# Designing a Minibinder for a TfoX N-Terminal Domain: An Annotated Walk-Through

The target is a bacterial TfoX N-terminal domain-containing protein; the sequence shown may be one domain of it. No binding has been measured for any design here: the structures and the outcomes alike are computed.

Target sequence: MFGGVGLYRGDLFFAIVARDVLYLKVDDETRGSFERIGSRPFRPYPDRPGSMQYYDVPLAVLEDADDLLRRARGAVAAAQRGGEKKSTRRRR

The binder is a minibinder of 93 residues.

Starting design: QPDELRASDANAPGAVLSLELTAFDDRRLGVRRRESFTVRARSGKAARVTVTPLGEGRYRFTARAASPRATVDELLDALLLVVFSFLRRFLRR

This is the structural model for those sequences.
């Protein structure tokens, strides 16, 4: 639908490339560090309310390999934390 | 978890970690055959990263340690370095 690239570690979806922009998965532990640099959440359907917990990666981060790797590892960890919460909850 | 697969004994290259990339709009990375790269992590340890096209816009990136003592984080760094080198062609600069 939105066109682009998805990145997975096993079943854990942790990154999106859409319209030439990289987005990384965040959660409550990591979101603040993206907000502090002005990153915005991915909106797959611009005309609808709602967004996904994936924040854009600005050029300054893309040009800093250490920062990019740190944030990308954080995205994998955030996806893993989210998957662990799901696996420990019972349906109903 | 798959990313915590047990390494075989010390005499085999042990730890393996994989990432998958899916191109949702039939975009291709330009990888037509399995390709391999040697990548050095921040720690100085080397890893071998193989990119395998799976068909239908899907690709598997697999890192294998050159050292039997490589950590999951070192393999992940190697994978991410290679993945991002391919993705930079699609990112706005």

The starting design meets the target through two elements. Its first strand runs beside a target strand, where the backbones of binder residues Glu20, Thr22 and Phe24 hydrogen-bond with the backbones of the target's Tyr8, Gly6 and Gly4. From the same strand, Leu19 packs against the target's Arg9 and Phe14, and Leu21 against its Val5 and Leu7. The binder's first helix adds a largely greasy face: Leu80, Leu81, Phe84 and Leu87 cover target residues including Phe14, Leu22, Leu68, Leu69 and Val17. Leu91, just past the helix, reaches Val17, Val21, Leu22 and Leu62. Charged contacts lie around this core, with binder Arg27 pairing with the target's Asp20 and binder Asp77 with its Arg73.

## 1. Arg27Glu + Val83Lys

This variant is strongly disfavored by the calculation, so the starting design remains the current lead. In that lead, loop residue Arg27 forms a salt bridge with the target's Asp20, and helix residue Val83 packs on its Leu7. The variant has no reliably predicted pose, so its new contacts can't be read. A likely reason is charge: Glu27 would bring a negative group toward Asp20, while Lys83 would put a positive one beside a greasy leucine. The two effects can't be separated.

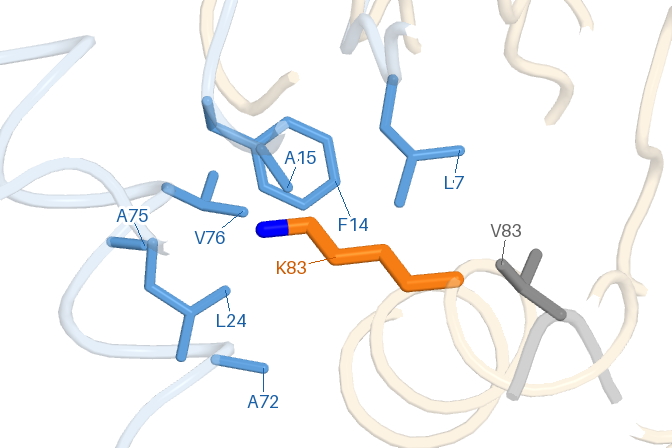
Close-up of Val83Lys, laid onto the earlier design's pose, with the old side chain in gray, the new one in orange and target residues including Leu7 and Phe14 in blue. Throughout, dashed lines are the polar contacts of just the one model drawn; some don't hold up in repeat predictions, and the text doesn't count them.

## 2. Asp25Glu + Leu91Val

The calculation neither favors nor disfavors this pair, and the current lead stays. Asp25, in a binder loop, only grazes the target's Gly4, and Glu25 makes no steady contact. Val91 keeps Leu91's packing on the target's Val17, Leu22 and Leu62 but loses Val21. Nearby, the binder's Phe24 also gives up Val5 and Gly6. Valine is smaller than leucine but just as greasy, which probably helps most of the contact at 91 survive.

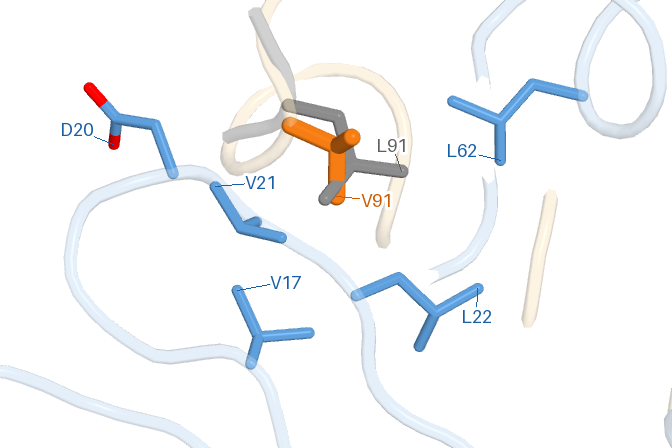
Close-up of Leu91Val with the target's Val17, Asp20, Val21, Leu22 and Leu62.

## 3. Phe84Leu + Phe90Leu

Disfavored by the calculation, this variant is set aside. Both positions are on the binder's first helix. Phe84 packs on the target's Leu22, Leu68 and Ala72, whereas Leu84 keeps only Leu68. Position 90 is marginal in either form: Phe90 brushes Asp20, and Leu90 brushes Val5 as well. Leucine's smaller side chain probably fills less of the pocket at 84, though the paired swap leaves the blame unproven.

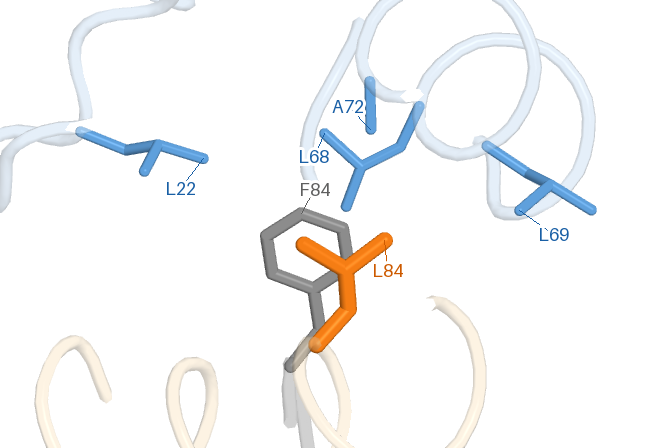
Close-up of Phe84Leu with the target's Leu22, Leu68, Leu69 and Ala72.

## 4. Thr22Val + Ala46Arg

Here the calculation favors the variant, and both swaps carry forward into a new current lead. On the first strand, Val22 keeps the backbone hydrogen bond with the target's Gly6 and adds packing on its Tyr8. Position 46, on another strand, has no steady target contact before or after. The salt bridge from binder Arg27 to Asp20 disappears, yet the variant still comes out ahead. Exchanging threonine's hydroxyl for a greasy methyl plausibly suits the tyrosine ring, but any share owed to Arg46 is unknown.

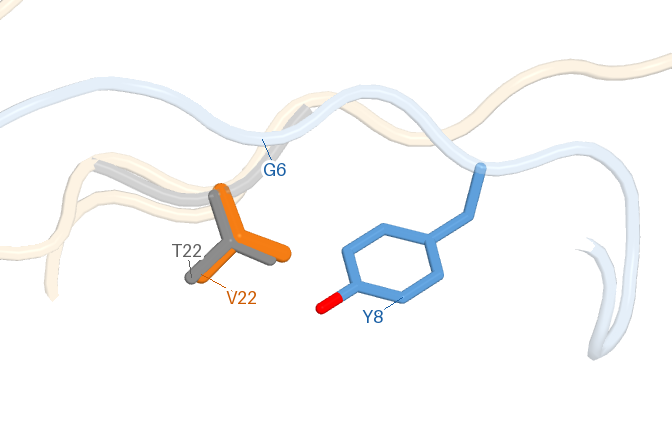
Close-up of Thr22Val with the target's Gly6 and Tyr8.

## 5. Asp25Asn + Asp77Trp

The calculation strongly disfavors this variant, and the current lead is unchanged. In the lead, the side chain of Asp25 hydrogen-bonds to the backbone of the target's Gly4, while Asp77, on the helix, packs on Arg73 and forms a salt bridge with it. No trustworthy pose is predicted for the variant, so the fate of these contacts is unknown. Tryptophan has no negative charge to pair with Arg73, which may be part of the cost; Asn25 may also contribute.

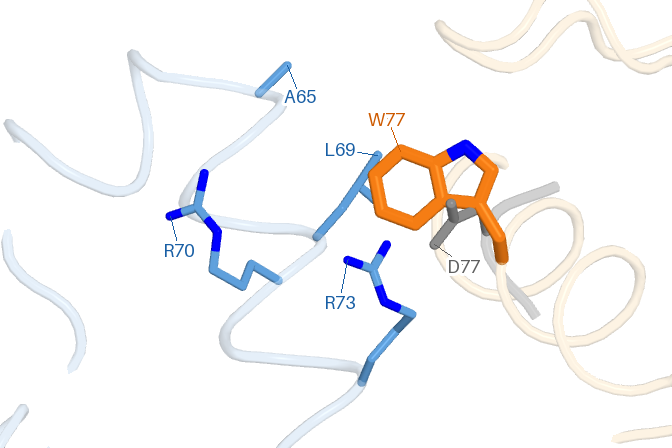
Close-up of Asp77Trp, laid onto the earlier design's pose, with the target's Ala65, Leu69, Arg70 and Arg73.

## 6. Leu19Asn + Arg27Tyr

This combination is disfavored by the calculation and goes no further. Asn19 still packs on the target's Arg9 and Phe14, and touches Tyr8 too. Tyr27 gains much more than Arg27 had: it packs on Gly3, Gly4, Val5 and Val17 and hydrogen-bonds to Asp20 and to the backbone of Arg19. More contacts therefore don't mean a better prediction. One possible reason is that polar asparagine is a poor partner for Phe14, but the contact list doesn't settle it.

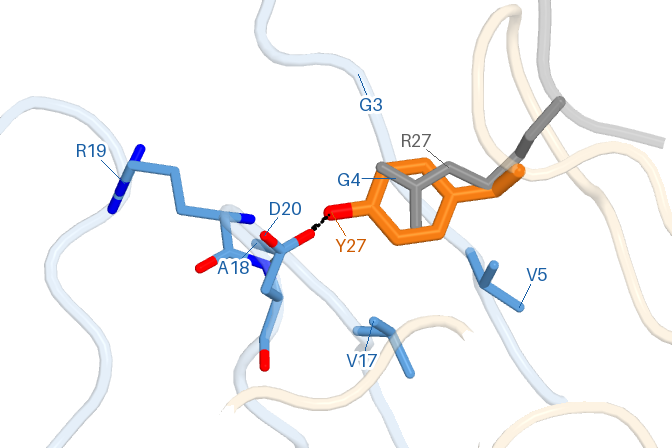
Close-up of Arg27Tyr with target residues including Gly3, Gly4, Val5, Val17, Arg19 and Asp20.

## 7. Glu20Leu + Arg93Asn

By the calculation, this variant and the current lead are about equal, so the lead stays. On the first strand, Leu20 preserves the backbone hydrogen bond with the target's Tyr8 and adds side-chain packing on it. At the binder's tail, Arg93 grazes Leu59, while Asn93 grazes Asp20 instead. The salt bridge between binder Arg27 and Asp20 also returns. These apparent gains bring no predicted advantage, and the contacts don't say why.

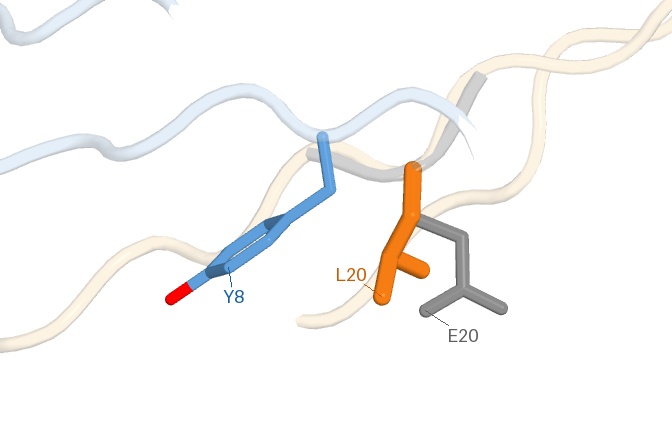
Close-up of Glu20Leu with the target's Tyr8.

## 8. Leu21Tyr + Leu87Tyr

Strongly disfavored by the calculation, this variant leaves the current lead in place. Tyr21, on the strand, still packs on the target's Val5 and Leu7. Tyr87, on the helix, still packs on Val17, and its side chain gains a hydrogen bond to the backbone of Asp20. However, the whole pose shifts, and the binder's Leu91 loses Val17, Val21 and Leu22. Perhaps the two bulkier side chains don't fit the original docking, though which matters more is unclear.

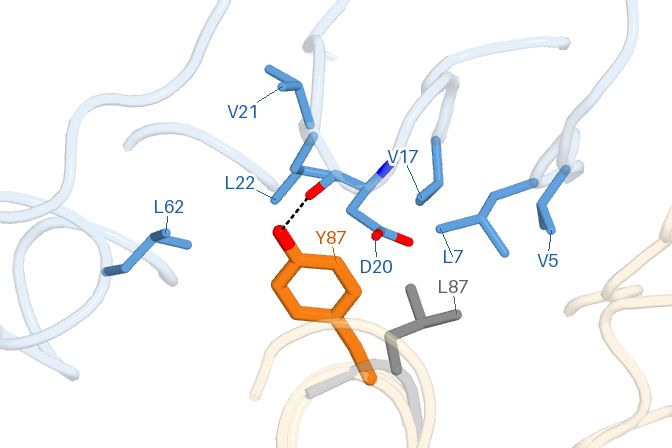
Close-up of Leu87Tyr with target residues including Val5, Leu7, Val17, Asp20 and Leu62.

## 9. Leu19Ile + Leu81Phe

The calculation disfavors this variant, and the current lead holds. Ile19 keeps the target's Phe14 but loses Arg9. On the helix, Leu81 packs on Leu69, which Phe81 merely grazes. The neighbors rearrange: Leu80 trades Leu69 for Arg73, and Phe84 gains Leu7, while Leu76 loses Val76 and Asp77 loses its packing on Arg73. The larger ring at 81 may disturb the helix's fit, but Ile19 could share the cost.

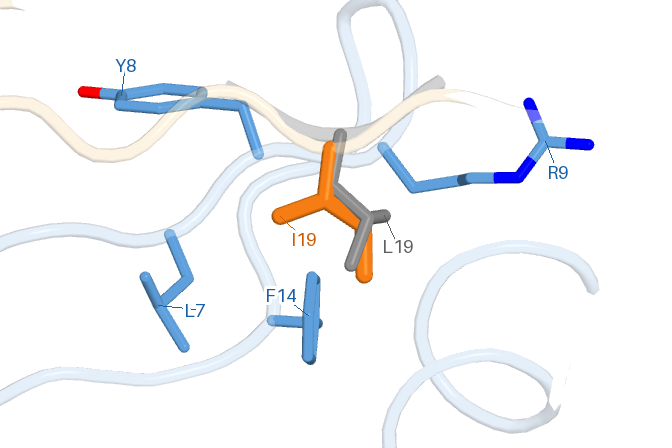
Close-up of Leu19Ile with the target's Leu7, Tyr8, Arg9 and Phe14.

## 10. Asp25Asn + Leu87Phe

This pair is strongly disfavored by the calculation, and neither swap is kept. Asn25 has no steady contact, so Asp25's hydrogen bond to the backbone of the target's Gly4 is gone. Phe87 packs on Val5, Leu7 and Val17, where Leu87 had only Val17. Meanwhile, the binder's Leu91 loses Val17 and Leu22. The bulky ring may gain its contacts by crowding out Leu91, and the lost hydrogen bond may add to the cost.

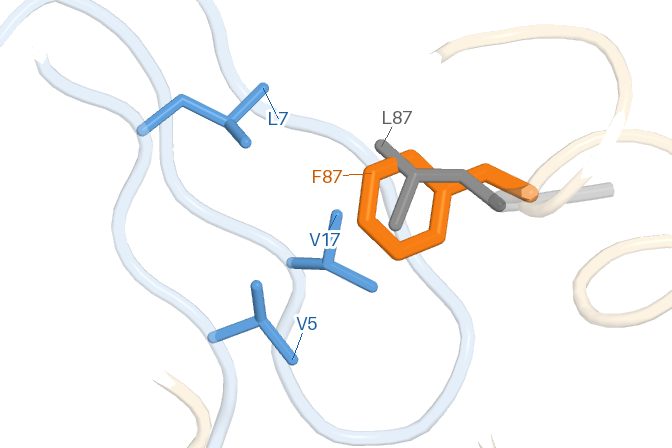
Close-up of Leu87Phe with the target's Val5, Leu7 and Val17.

## 11. Arg89Pro + Phe90Leu

The calculation sees little difference here, and the current lead remains. Position 89, on the helix, has no steady target contact in either form. Phe90 brushes the target's Val17 and Asp20; Leu90 brushes Val5 and Asp20. Binder Arg27 regains its salt bridge with Asp20, again without a predicted benefit. With so little contact at either position, a small effect is unsurprising.

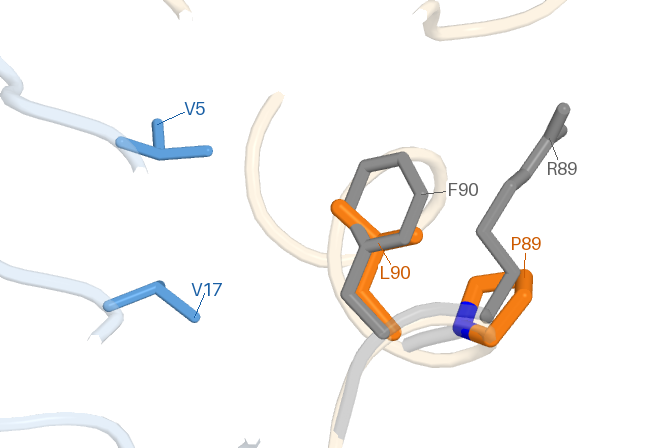
Close-up of Arg89Pro and Phe90Leu with the target's Val5 and Val17.

## 12. Ser36Thr + Asp73Gln

Neither favored nor disfavored by the calculation, this variant doesn't replace the current lead. Position 36, on the second strand, is away from the target before and after. On the helix, Gln73 packs on the target's Arg73 just as Asp73 did. Since the lead shows no salt bridge at this position, losing the negative charge probably costs little.

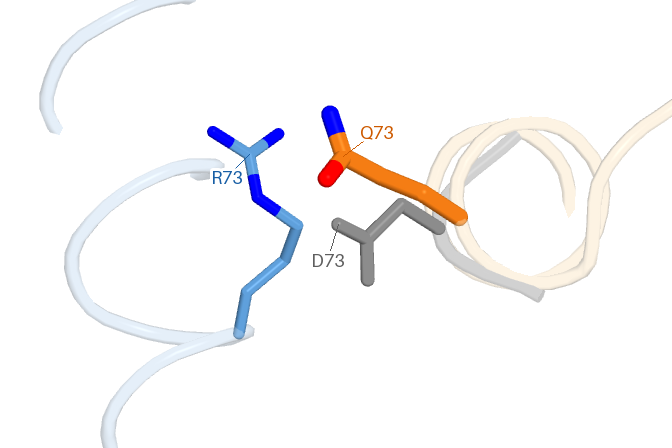
Close-up of Asp73Gln with the target's Arg73.

## 13. Ala23Val + Arg93Thr

This variant also comes out level with the current lead in the calculation, and the lead is kept. Ala23, on the first strand, skims the target's Gly4 and Val5, while the larger Val23 packs on Val5. Thr93 packs on Leu59, which Arg93 only skims. The binder's Leu87 gains Val5 as well. These added contacts don't translate into a predicted improvement, and nothing in the interface explains why.

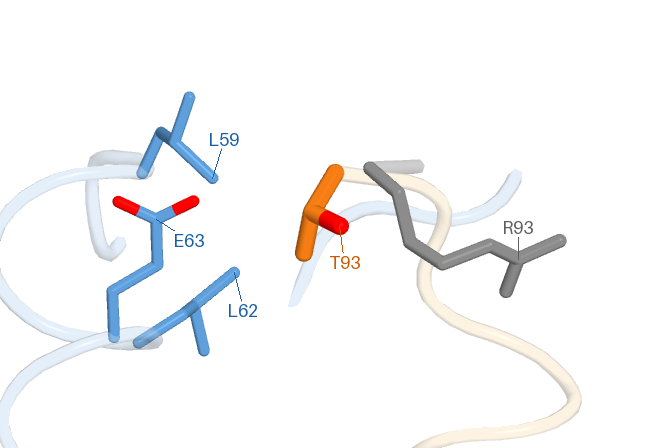
Close-up of Arg93Thr with the target's Leu59, Leu62 and Glu63.

## 14. Asp25Gln + Leu80Trp

The calculation strongly disfavors this variant, so the current lead continues. Asp25 hydrogen-bonds through its side chain to the backbone of the target's Gly4, and Leu80, on the helix, packs on Phe14, Leu69 and Ala72. The variant's pose is too uncertain to show what replaces them. Tryptophan is much larger than leucine and may not fit among those three residues, but Gln25 could be equally responsible.

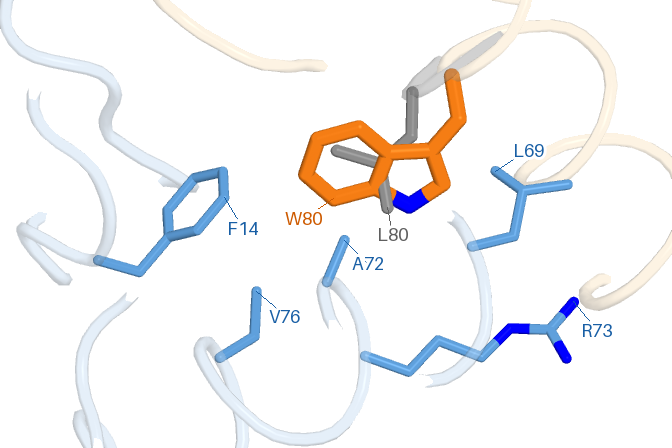
Close-up of Leu80Trp with the target's Phe14, Leu69, Ala72, Arg73 and Val76.

## 15. Leu21Ile + Arg27Gln

Another strongly disfavored result in the calculation leaves the current lead untouched. Ile21 packs on the target's Val5 and Leu7, exactly as Leu21 does. Gln27 packs on Gly4, whereas Arg27 only grazes Val5 and Val17. The binder's Leu87 even gains Leu7. Nothing in these contacts accounts for so large a drop, and the two swaps can't be told apart.

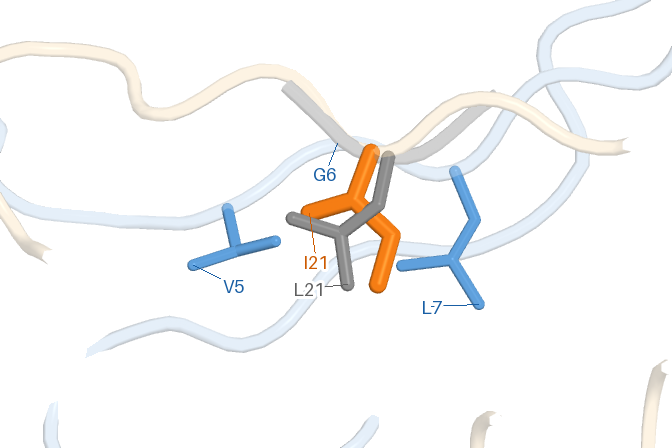
Close-up of Leu21Ile with the target's Val5, Gly6 and Leu7.

## 16. Arg42Ser + Leu81Tyr

The calculation disfavors this variant, and the current lead stands. Arg42, in a loop, brushes the target's Asp66, a contact Ser42 lacks. Tyr81 just grazes Leu69, on which Leu81 packs, and the binder's Leu80 leaves Leu69 for Arg73. Gains appear elsewhere, including the salt bridge from Arg27 to Asp20 and packing of Leu87 on Leu7. Tyrosine's bulk and polarity may suit the spot beside Leu69 poorly, though losing Arg42 may also matter.

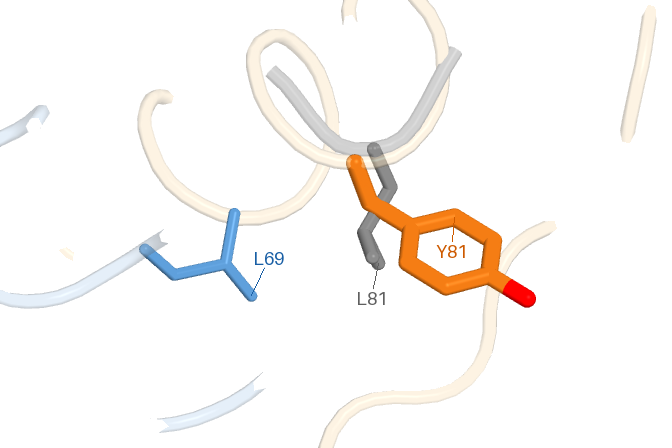
Close-up of Leu81Tyr with the target's Leu69.

## 17. Leu17Val + Ser18Thr

The calculation favors this variant, and both swaps join the current lead. They sit at the start of the first strand. Leu17 packs on the target's Arg9, but Val17 has no steady contact; Thr18 brushes Tyr8 and Arg9, where Ser18 brushes only Arg9. On the binder's helix, Asp77 gains Leu69 and Leu87 gains Leu7, while Leu76 loses Arg73 and Val76. These mixed changes don't clearly explain the improvement.

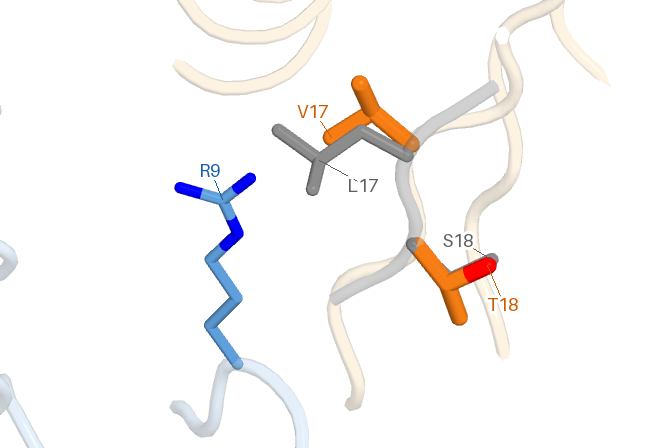
Close-up of Leu17Val and Ser18Thr with the target's Arg9.

## The final design

The last lead is the overall best. It carries Leu17Val, Ser18Thr, Thr22Val and Ala46Arg, and the calculation strongly favors it over the starting design.

Final design: QPDELRASDANAPGAVVTLELVAFDDRRLGVRRRESFTVRARSGKRARVTVTPLGEGRYRFTARAASPRATVDELLDALLLVVFSFLRRFLRR

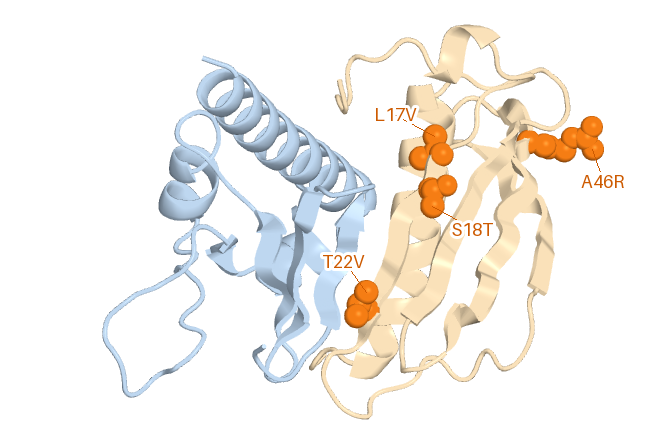
The whole final complex, with the target in pale blue, the binder in pale orange and the side chains that differ from the start as orange spheres.

## What this target wants from a binder

The predictions favor a greasy strand and helix framed by a few well-placed charges. On the strand, leucine looks best at 19 and 21: every replacement tried is disfavored, even isoleucine, though always alongside another swap. Valine at 22 suits the target's Tyr8, with Ala46Arg's share unresolved. Valine at 17 and threonine at 18 are favored together, for reasons the contacts don't reveal.

On the helix, the predictions favor leucine at 80, 81 and 87 over the aromatic side chains tried, and phenylalanine at 84 over leucine. Phe90Leu makes little difference when paired with Arg89Pro, which hints that Phe84Leu causes more of the loss in the earlier pair. Val83 is best kept greasy, and Asp77 keeps a negative charge facing the target's Arg73; each rests on one paired variant. Position 91 tolerates valine.

In the loops, an acid at 25 seems prudent: glutamate is tolerated there, while asparagine and glutamine appear only in strongly disfavored variants, always with a partner. Arginine at 27 remains the safest choice among those tried, yet its salt bridge with the target's Asp20 comes and goes without tracking the outcome.

What to avoid is extra bulk in the packed helix, charge against greasy residues, and the assumption that more contacts make a better binder. Several variants gain contacts and still fare no better, or worse, in the calculation.